# Substitutions in a minibinder against a Flavobacteriaceae DUF5675 family protein

Target, a DUF5675 family protein: MKKNCPEVRMHRYNQDRNQTLSSAVIINPIRQLVYSSVMLERGWRNNENRVSCLPIGIYPLVLEYSPAFKMDLWEIKESGHRSECKFHAANFWKQLNGCVAPGRRPRDLDNDGYLDVTDSKKTLADFHKALSGYTEAVLVITGEPGIN

Starting minibinder, 66 residues: MSRYEKIASELEEHFHELVKFASFNDYKDFDKQLYKILKEFPDDKEAKSLLIFFISTVKFFLKLSD

In silico complex, binder last:
């Protein structure tokens, strides 16, 4: 276990068939809160690859280059049969294929009845800044808000 | 500035004060403020979600200081 890693905690507070919203914080290794945002995911679809949010649990995070995004992104490791689950910018839930998008505020951006998030690109930059100096972290996903 | 953005700005301001290692002795008064906002925007799904997000963050902060 790596005690000198920051911890990303996501607490799911709202979930429907299409989207999941979490309150997320980052805690540095000396237990200081250094970041807070909303996180957007897909809804729960039985942990199916590319269409479901991940199960609750604890996952290693590793900073890795993404050829698709042409930048380093934090990837969620040890996710079983799931592939390429990472934190990346996206304002709309439909743009997520099992990944997590940080955002500033919940908002129904396209009036489809499901909340999205604002300012994901800038919020992702803040996420990276809060984790600056590390290449490994721990992700903790909690919360079972029920299907709305 | 929209009503939503004004609410969000106020919540972020309060959150920043909490993150600066301020005492969380004001939690009960904070709940009163949040309840007041919910009464003013009873049908605003976005405002409700923002408030629940913030309440969830505050509860975690209280747990962390345990």
């Amino acid at each position: 276990m790596k005690k000198n890693c920051p911890e990303v905690r996501m607490h799911r507070y709202n979930q429907d068939r299409n989207q999941t919203l979490s309150s997320a914080v980052i805690i540095n290794p000396i237990r200081q809160l250094v970041y807070s945002s909303v996180m957007l995911e897909r809804g729960w679809r039985n942990n199916e690859n590319r269409v479901s949010c991940l199960p609750i649990g604890i996952y290693p995070l590793v900073l890795e280059y993404s050829p698709a995004f042409k930048m380093d992104l934090w990837e969620i490791k040890e996710s079983g049969h799931r592939s390429e689950c990472k934190f990346h910018a996206a304002n709309f839930w439909k743009q997520l294929n099992g990944c997590v998008a940080p955002g500033r505020r919940p908002r129904d951006l396209d009036n489809d009845g499901y909340l999205d998030v604002t300012d994901s690109k800038k919020t992702l930059a803040d996420f990276h800044k809060a984790l600056s100096g590390y290449t490994e972290a721990v992700l903790v996903i909690t919360g079972e808000p029920g299907i709305n | 500035m929209s009503r939503y953005e004004k609410i969000a700005s106020e919540l972020e301001e309060h959150f920043h004060e909490l993150v600066k290692f301020a005492s969380f002795n004001d939690y009960k008064d904070f709940d009163k403020q949040l309840y007041k906002i919910l009464k003013e925007f009873p049908d605003d799904k976005e405002a409700k979600s923002l408030l629940i997000f913030f309440i969830s963050t505050v509860k975690f902060f209280l747990k962390l200081s345990d």

The site consists mostly of target β-strands. Tyr13, Ser23, Ser36, Ser37 and Val38 lie between a hydrophobic patch (Val25, Ile27, Leu33) and a basic segment (Arg104, Arg105, Pro106, Arg107). Helix 3 of the starting binder spans the site from Lys45 to Leu64, while helix 1 meets the basic segment through Tyr4, Glu5 and Ala8.

All structures and binding effects described here are computed predictions, not experimental findings. Each mutant is made from and compared with the running best, initially the starting design, and its substitutions are carried forward only where stated.

## p.Lys45Val + p.Leu64Tyr

The p.Lys45Val + p.Leu64Tyr mutant is expected to bind more weakly than the running best. Binder Lys45 hydrogen-bonds to the backbone of target Gly113 and lies against Leu115, while binder Leu64 meets target Ile27. Valine probably lacks lysine's reach, but the mutant cannot be placed reliably on the target, so its contacts are unknown.

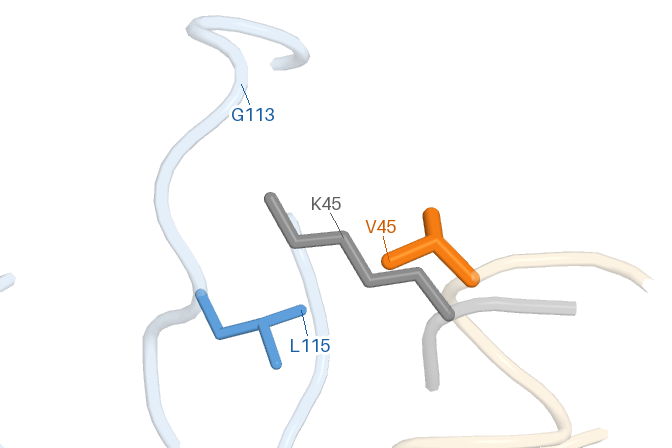
p.Lys45Val, overlaid on the earlier pose near target Gly113 and Leu115, with the old side chain gray, the new one orange and target residues blue. In every panel, a dashed line is a polar contact in that particular model; the text follows the consensus of the predictions, so the two can differ.

## p.Glu46Asp + p.Leu50Phe

The complex bearing p.Glu46Asp + p.Leu50Phe is predicted to be looser than with the running best. Binder Glu46 rests against target Arg107 and hydrogen-bonds to the Asp108 backbone, and binder Leu50 covers target Pro106. The new binding geometry is uncertain; aspartate may fall short of the backbone, or phenylalanine may crowd the proline.

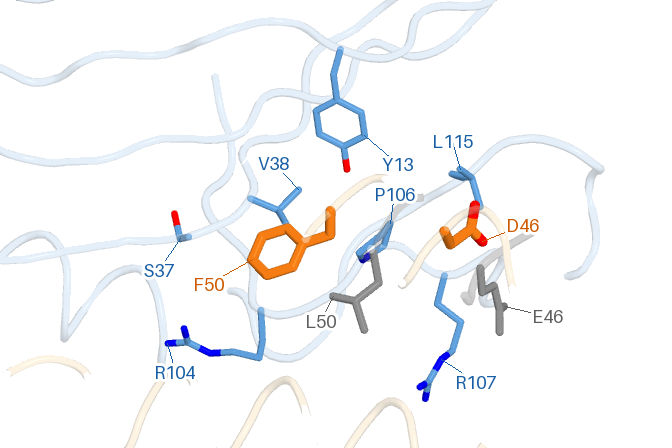
p.Glu46Asp + p.Leu50Phe, with target residues including Pro106 and Arg107.

## p.Ser49Val + p.Leu50Gly

With p.Ser49Val + p.Leu50Gly, the modelled complex weakens. Binder Ser49 hydrogen-bonds to target Tyr13, and both original residues contact target Pro106. No dependable pose emerges, but valine has no hydroxyl, and glycine both removes a nonpolar side chain and tends to destabilize helices.

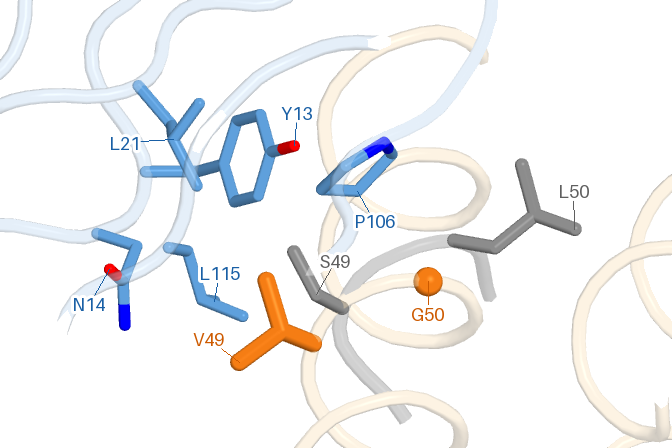
p.Ser49Val + p.Leu50Gly, with target residues including Tyr13 and Pro106.

## p.Pro42Ser + p.Thr57Val

The prediction for p.Pro42Ser + p.Thr57Val is enhanced affinity. Binder Thr57, in helix 3, hydrogen-bonds to target Ser23. The similarly shaped but nonpolar valine instead sits against target Val25 and Ser36, while binder Ser56 takes over the bond to Ser23. This plausibly adds packing without leaving the target hydroxyl unpaired. Binder loop position 42 has no persistent contact before or after, though an indirect contribution is possible. Both substitutions are carried forward.

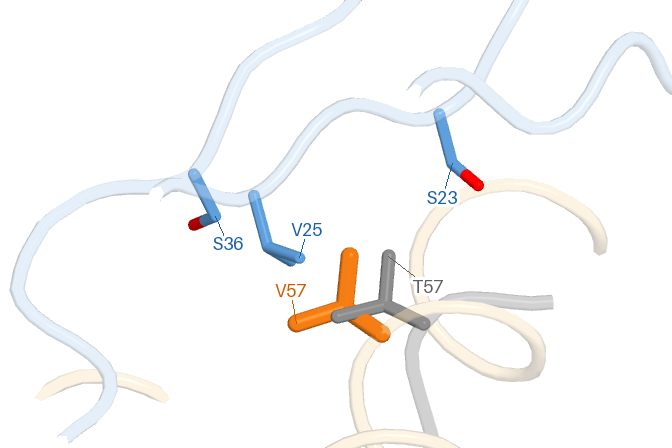
p.Thr57Val, with target Ser23, Val25 and Ser36.

## p.Glu5Arg + p.Glu12Asp

The binder bearing p.Glu5Arg + p.Glu12Asp is predicted to stick to the target far worse than the running best. In binder helix 1, Glu5 forms a salt bridge with target Arg107, and Glu12 pairs with target Arg104 and Arg105. The mutant's placement is unresolved, but arginine would bring like charges together, and aspartate shortens the acid's reach.

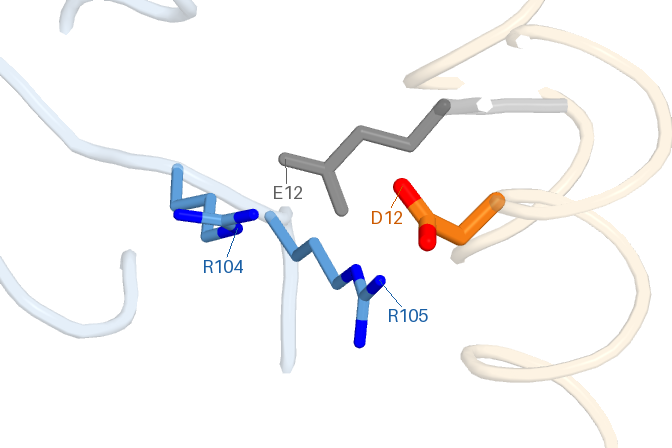
p.Glu12Asp, overlaid on the earlier pose beside target Arg104 and Arg105.

## p.Leu50Phe + p.Leu64Arg

In the model, p.Leu50Phe + p.Leu64Arg renders the binder much less potent at binding. Binder Leu50 contacts target Pro106, whereas binder Leu64 now only grazes target Arg31 and Leu33. With no reliable pose, crowding at Pro106 and repulsion from Arg31 both remain conjectures.

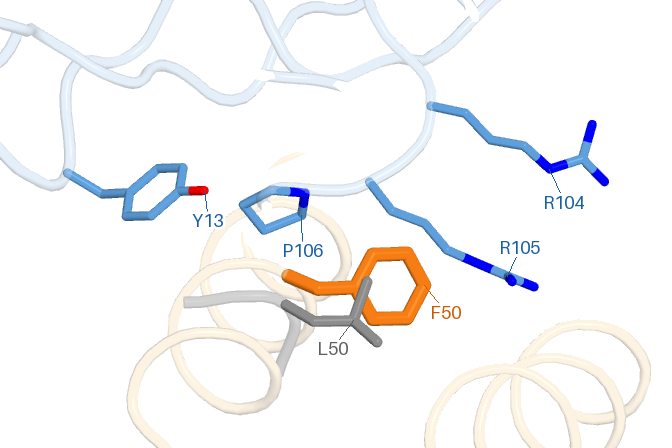
p.Leu50Phe, overlaid on the earlier pose with target Tyr13, Arg104, Arg105 and Pro106.

## p.Lys45Ser + p.Phe53Trp + p.Val57Phe

The p.Lys45Ser + p.Phe53Trp + p.Val57Phe mutant is expected to show far weaker binding than the running best. Binder Phe53 sits centrally against target Tyr13, Ser23, Ser37 and Val38, with binder Val57 one turn along. Enlarging both may prevent the helix from seating, and serine probably cannot reach target Gly113. The mutant's own contacts cannot be assigned.

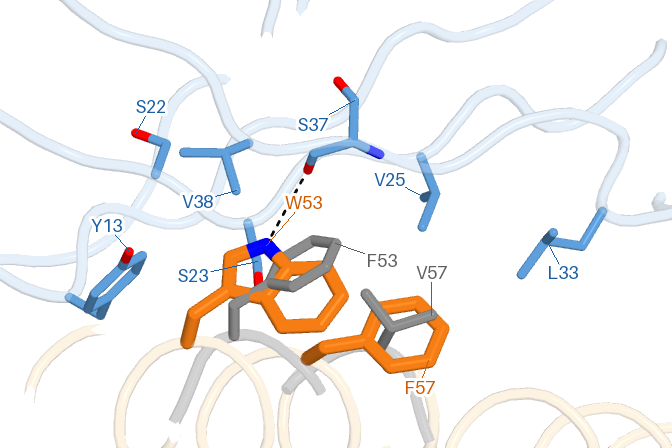
p.Phe53Trp + p.Val57Phe, with target residues including Tyr13, Ser23, Val25 and Val38.

## p.Glu5His + p.Leu50Lys + p.Leu64Gln

The complex bearing p.Glu5His + p.Leu50Lys + p.Leu64Gln is computed to be much looser than with the running best. Histidine removes the acid paired with target Arg107, and lysine puts a positive charge where leucine met the arginine-flanked target Pro106. Glutamine replaces only a marginal contact. Charge mismatch is a reasonable inference, although no trustworthy pose confirms it.

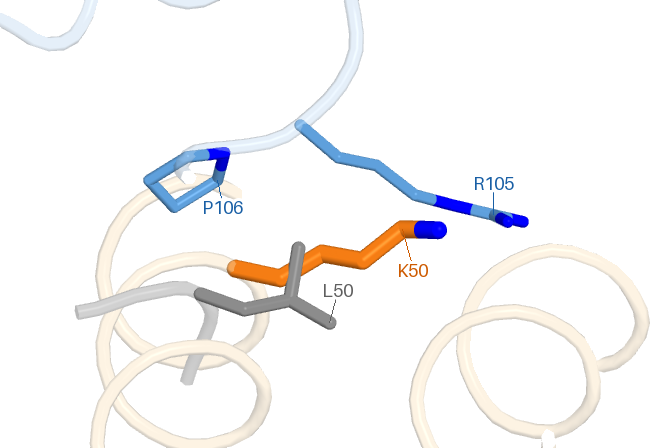
p.Leu50Lys, overlaid on the earlier pose beside target Arg105 and Pro106.

## p.Glu12Lys + p.Phe53Leu

Owing to p.Glu12Lys + p.Phe53Leu, the predicted complex weakens sharply. Lysine reverses the charge facing target Arg104 and Arg105, and leucine removes the ring lying against target Tyr13 and Val38. Either could be costly, and the mutant adopts no clear orientation.

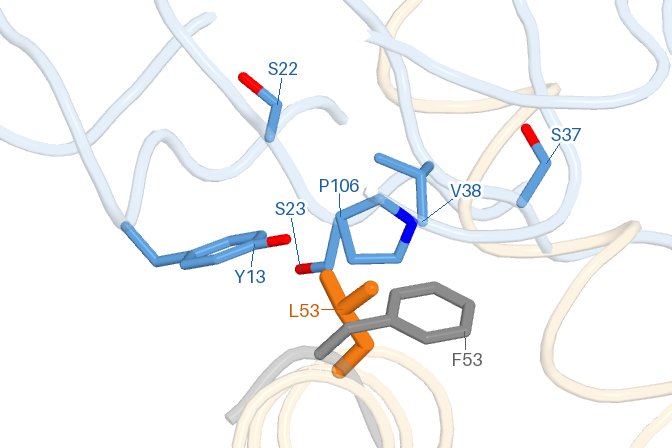
p.Phe53Leu, overlaid on the earlier pose with target residues including Tyr13, Ser23, Ser37 and Val38.

## p.Glu5Asp + p.Lys45Arg + p.Phe53Tyr

The prediction for p.Glu5Asp + p.Lys45Arg + p.Phe53Tyr is greatly enhanced affinity. Binder Tyr53 keeps the ring contacts of phenylalanine and adds hydrogen bonds to target Ser36 and the Ser37 backbone. Binder Asp5 pairs with target Arg105 as well as Arg107, and binder Arg45 preserves lysine's contacts with target Gly113 and Leu115. A hydroxyl suited to the serine-rich strands and broader charge pairing may both contribute, but their shares cannot be separated. All three substitutions are carried forward.

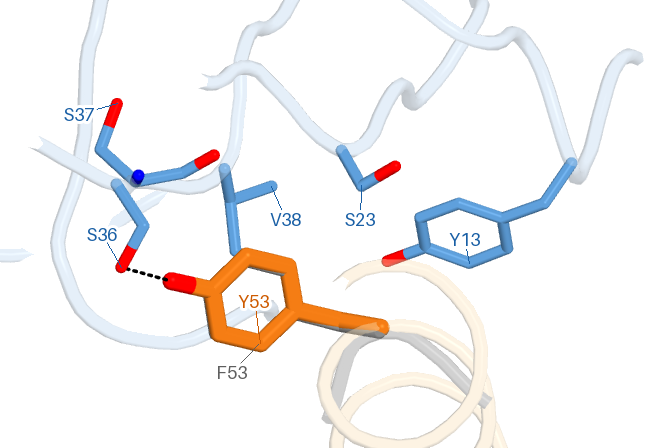
p.Phe53Tyr, with target Tyr13, Ser23, Ser36, Ser37 and Val38.

## p.Ser49Ala + p.Leu50Ser + p.Val58Ala

The binder bearing p.Ser49Ala + p.Leu50Ser + p.Val58Ala is expected to hold the target far less well than the running best. Binder Ala49 loses the side-chain hydrogen bond to target Tyr13, and binder Ser50 only brushes target Arg105 and Pro106. Binder position 58 stays off the interface. Although binder Tyr53 gains packing with target Ser36, binder Asp5 releases target Arg105 and binder Arg45 leaves target Leu115. Reduced nonpolar cover of Pro106 is one plausible cause.

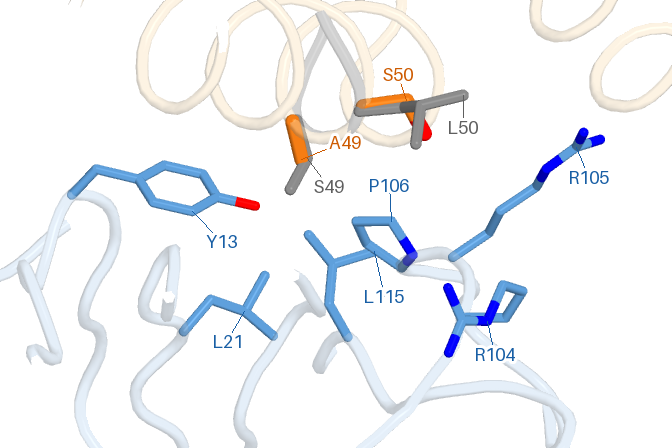
p.Ser49Ala + p.Leu50Ser, with target residues including Tyr13, Arg105 and Pro106.

## p.Glu12Asp + p.Ile52Met

As modelled, p.Glu12Asp + p.Ile52Met makes the binder far less potent at binding. Locally little changes: binder Asp12 still pairs with target Arg105, and binder Met52 still meets target Tyr13. Elsewhere, binder Asp5 loses its salt bridges to target Arg105 and Arg107, and binder Arg45 leaves target Leu115. These losses apparently outweigh new contacts from binder Phe15 to target Leu33 and Ser36, and a salt bridge from binder Glu46 to target Arg107.

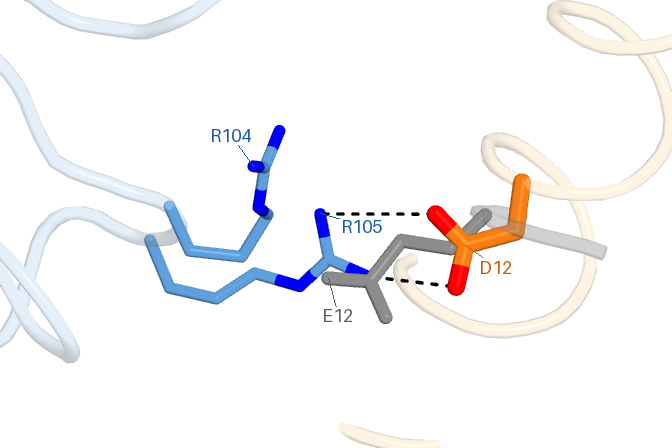
p.Glu12Asp, with target Arg104 and Arg105.

## p.Phe15Gln + p.Phe24Tyr

The p.Phe15Gln + p.Phe24Tyr mutant is expected to show stronger binding than the running best. In helix 1, binder Phe15 skims target Ser36, and glutamine makes similarly light contact with target Tyr35, Ser36 and Arg104. Binder loop position 24 has no lasting contact in either form. The gains arise elsewhere: binder Tyr4 settles against target Arg105, and binder Val19 against target Leu33 and Val34. Helix 1 may therefore seat better, though the local contacts do not reveal why. Both substitutions are carried forward.

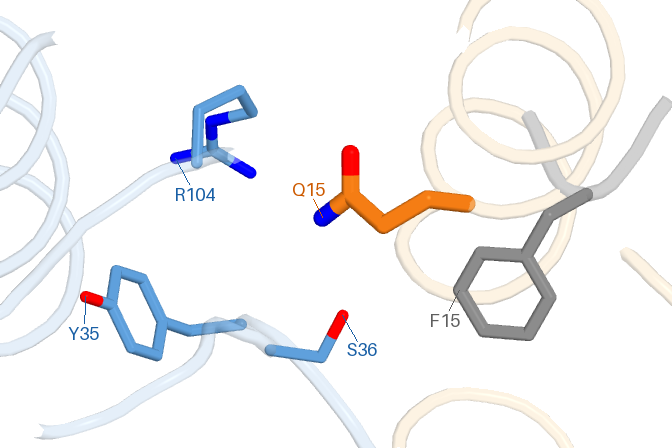
p.Phe15Gln, with target Tyr35, Ser36 and Arg104.

## p.Tyr4Asp + p.Glu46Asp

The complex bearing p.Tyr4Asp + p.Glu46Asp is predicted to be far looser than with the running best. Binder Tyr4 lies against target Arg105 and Arg107 and hydrogen-bonds to the Pro106 backbone. Binder Glu46 engages target Arg107 and the Asp108 backbone. The mutant cannot be positioned with confidence, but added negative charge seems no substitute for shape and reach.

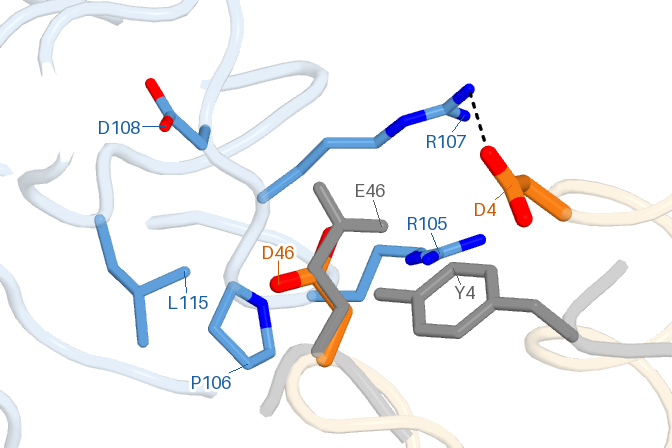
p.Tyr4Asp + p.Glu46Asp, with target Arg105, Pro106, Arg107, Asp108 and Leu115.

## p.His16Glu + p.Leu50Ala

With p.His16Glu + p.Leu50Ala, the computed complex weakens greatly. Neither residue at binder position 16 engages the target consistently. Binder Ala50 still touches target Pro106, but offers less surface than leucine. Binder Tyr4 and Asp5 lose their contacts with target Arg105, and binder Val19 leaves target Leu33, suggesting a loosening of helix 1.

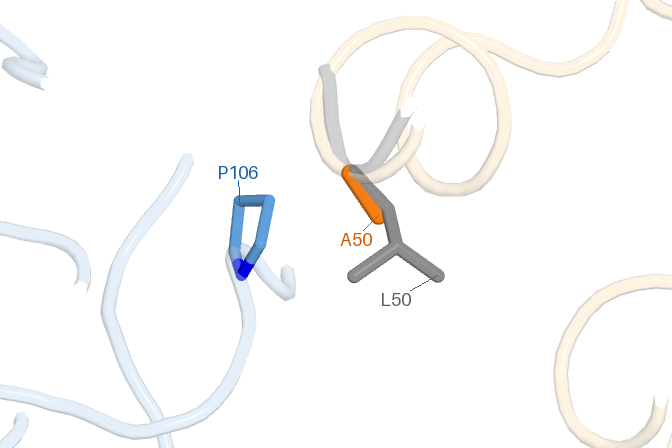
p.Leu50Ala, with target Pro106.

## p.Glu13Lys + p.Leu50Ala

The prediction for p.Glu13Lys + p.Leu50Ala is greatly reduced affinity. Binder position 13, in helix 1, makes no stable contact either way, and binder Ala50 again meets target Pro106. Binder Tyr4 parts from target Arg105, and binder Val19 from target Leu33 and Val34. The recurrence implicates the shared alanine, although it is not tested alone.

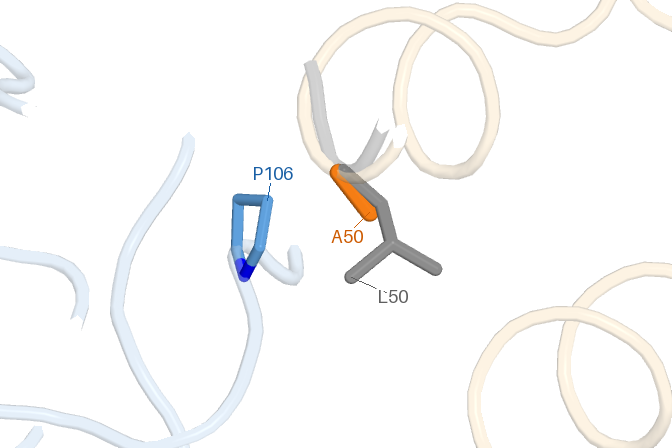
p.Leu50Ala in this mutant, beside target Pro106.

## p.Ser49Ala + p.Ser56Asn

The binder bearing p.Ser49Ala + p.Ser56Asn is predicted to stick about as well as the running best. Binder Ala49 loses the side-chain hydrogen bond to target Tyr13 but keeps the backbone one and the contact with target Pro106. Binder Asn56 retains serine's bond to target Ser23 and also leans against it. The hydroxyl at position 49 thus appears dispensable, unless asparagine compensates. Neither substitution is carried forward.

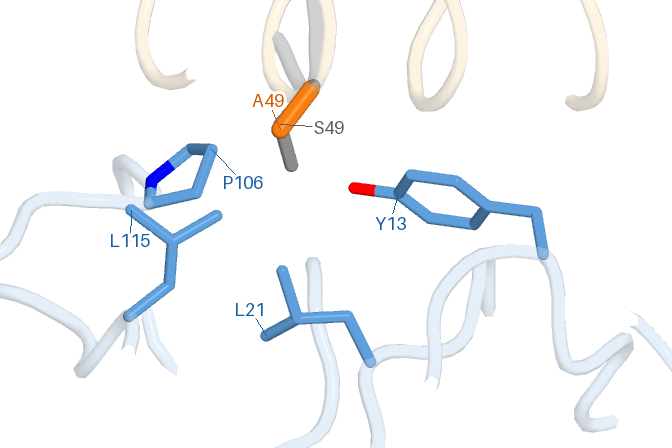
p.Ser49Ala, with target Tyr13, Leu21, Pro106 and Leu115.

## p.Glu12Leu + p.His16Glu + p.Val19Ile

In the model, p.Glu12Leu + p.His16Glu + p.Val19Ile leaves the binder much less potent at binding. Binder Leu12 touches target Arg104 and Arg105 but cannot keep glutamate's salt bridge to Arg105. Binder Ile19 loses valine's contacts with target Leu33, Val34 and Tyr35, and binder position 16 remains unengaged. A backbone hydrogen bond from binder Tyr53 to target Ser23 also disappears. Lost charge pairing and lost packing may both matter.

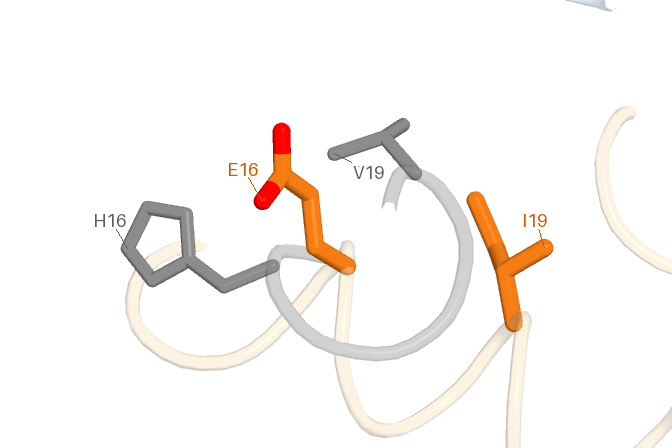
p.His16Glu + p.Val19Ile, with the old binder overlaid on the new pose and no target residue near enough to draw.

## p.Ser9Glu + p.Glu12Leu

The p.Ser9Glu + p.Glu12Leu mutant is expected to bind far more weakly than the running best. Where binder Ser9 scarcely reaches target Arg105, glutamate forms salt bridges with Arg104 and Arg105; binder Leu12 merely rests against them. Binder Tyr4, however, loses its contacts with target Arg105, Pro106 and Arg107. Moving the acid one turn along helix 1 may rearrange the arginines at the tyrosine's expense.

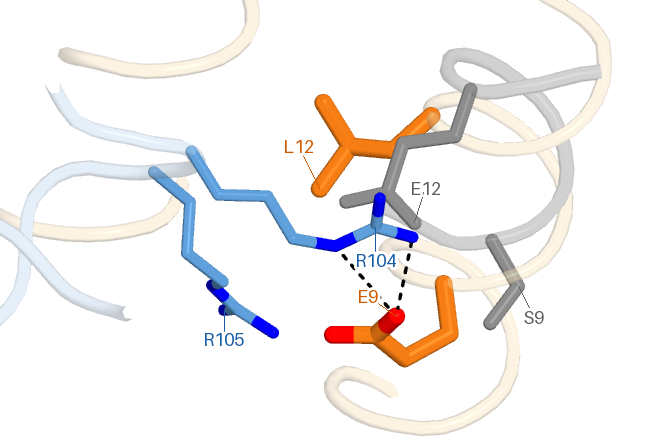
p.Ser9Glu + p.Glu12Leu, with target Arg104 and Arg105.

## Final design and target preferences

The overall best design carries p.Glu5Asp + p.Phe15Gln + p.Phe24Tyr + p.Pro42Ser + p.Lys45Arg + p.Phe53Tyr + p.Thr57Val. It is predicted to bind far better than the start, and its interface is modelled with confidence.

Final sequence: MSRYDKIASELEEHQHELVKFASYNDYKDFDKQLYKILKEFSDDREAKSLLIYFISVVKFFLKLSD

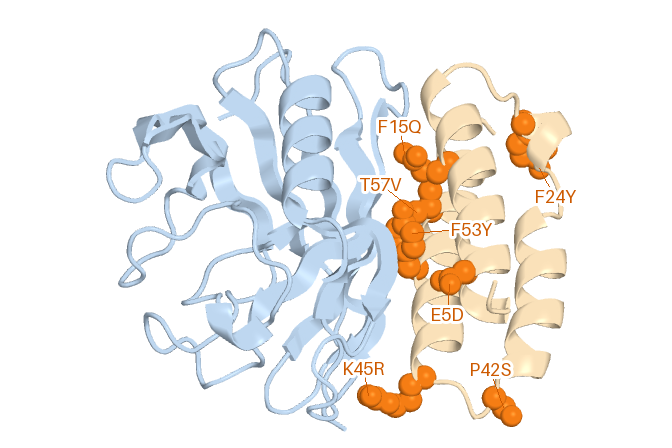
The whole final complex, with the target pale blue, the binder pale orange and side chains that differ from the start as orange spheres.

Because every mutant combines substitutions, preferences at single positions are inferences. On binder helix 3, the predictions favor tyrosine at 53, offering a ring to target Tyr13 and Val38 and a hydroxyl to Ser36 and the Ser37 backbone. They favor leucine at binder position 50 over target Pro106, a small polar residue at 56 for target Ser23, and valine at 57 beside target Val25. Binder Ile52 adds packing at target Tyr13, while binder Phe60, Phe61 and Leu64 cover the hydrophobic patch. The long side chains of binder Arg45 and Glu46 suit the target's loop backbone at Gly113 and Asp108.

On binder helix 1, the predictions favor Tyr4, Asp5 and Glu12 against the target's arginines, combining ring packing with well-placed negative charge, and Val19 against target Leu33 to Tyr35. They disfavor positive charge facing the basic segment, shortening or removing the acid at binder position 12, and shortening the one at 46. Leucine or tryptophan at 53, a bulky ring at 57, and smaller, aromatic or charged replacements for binder Leu50 likewise appear only in mutants with weaker predicted binding.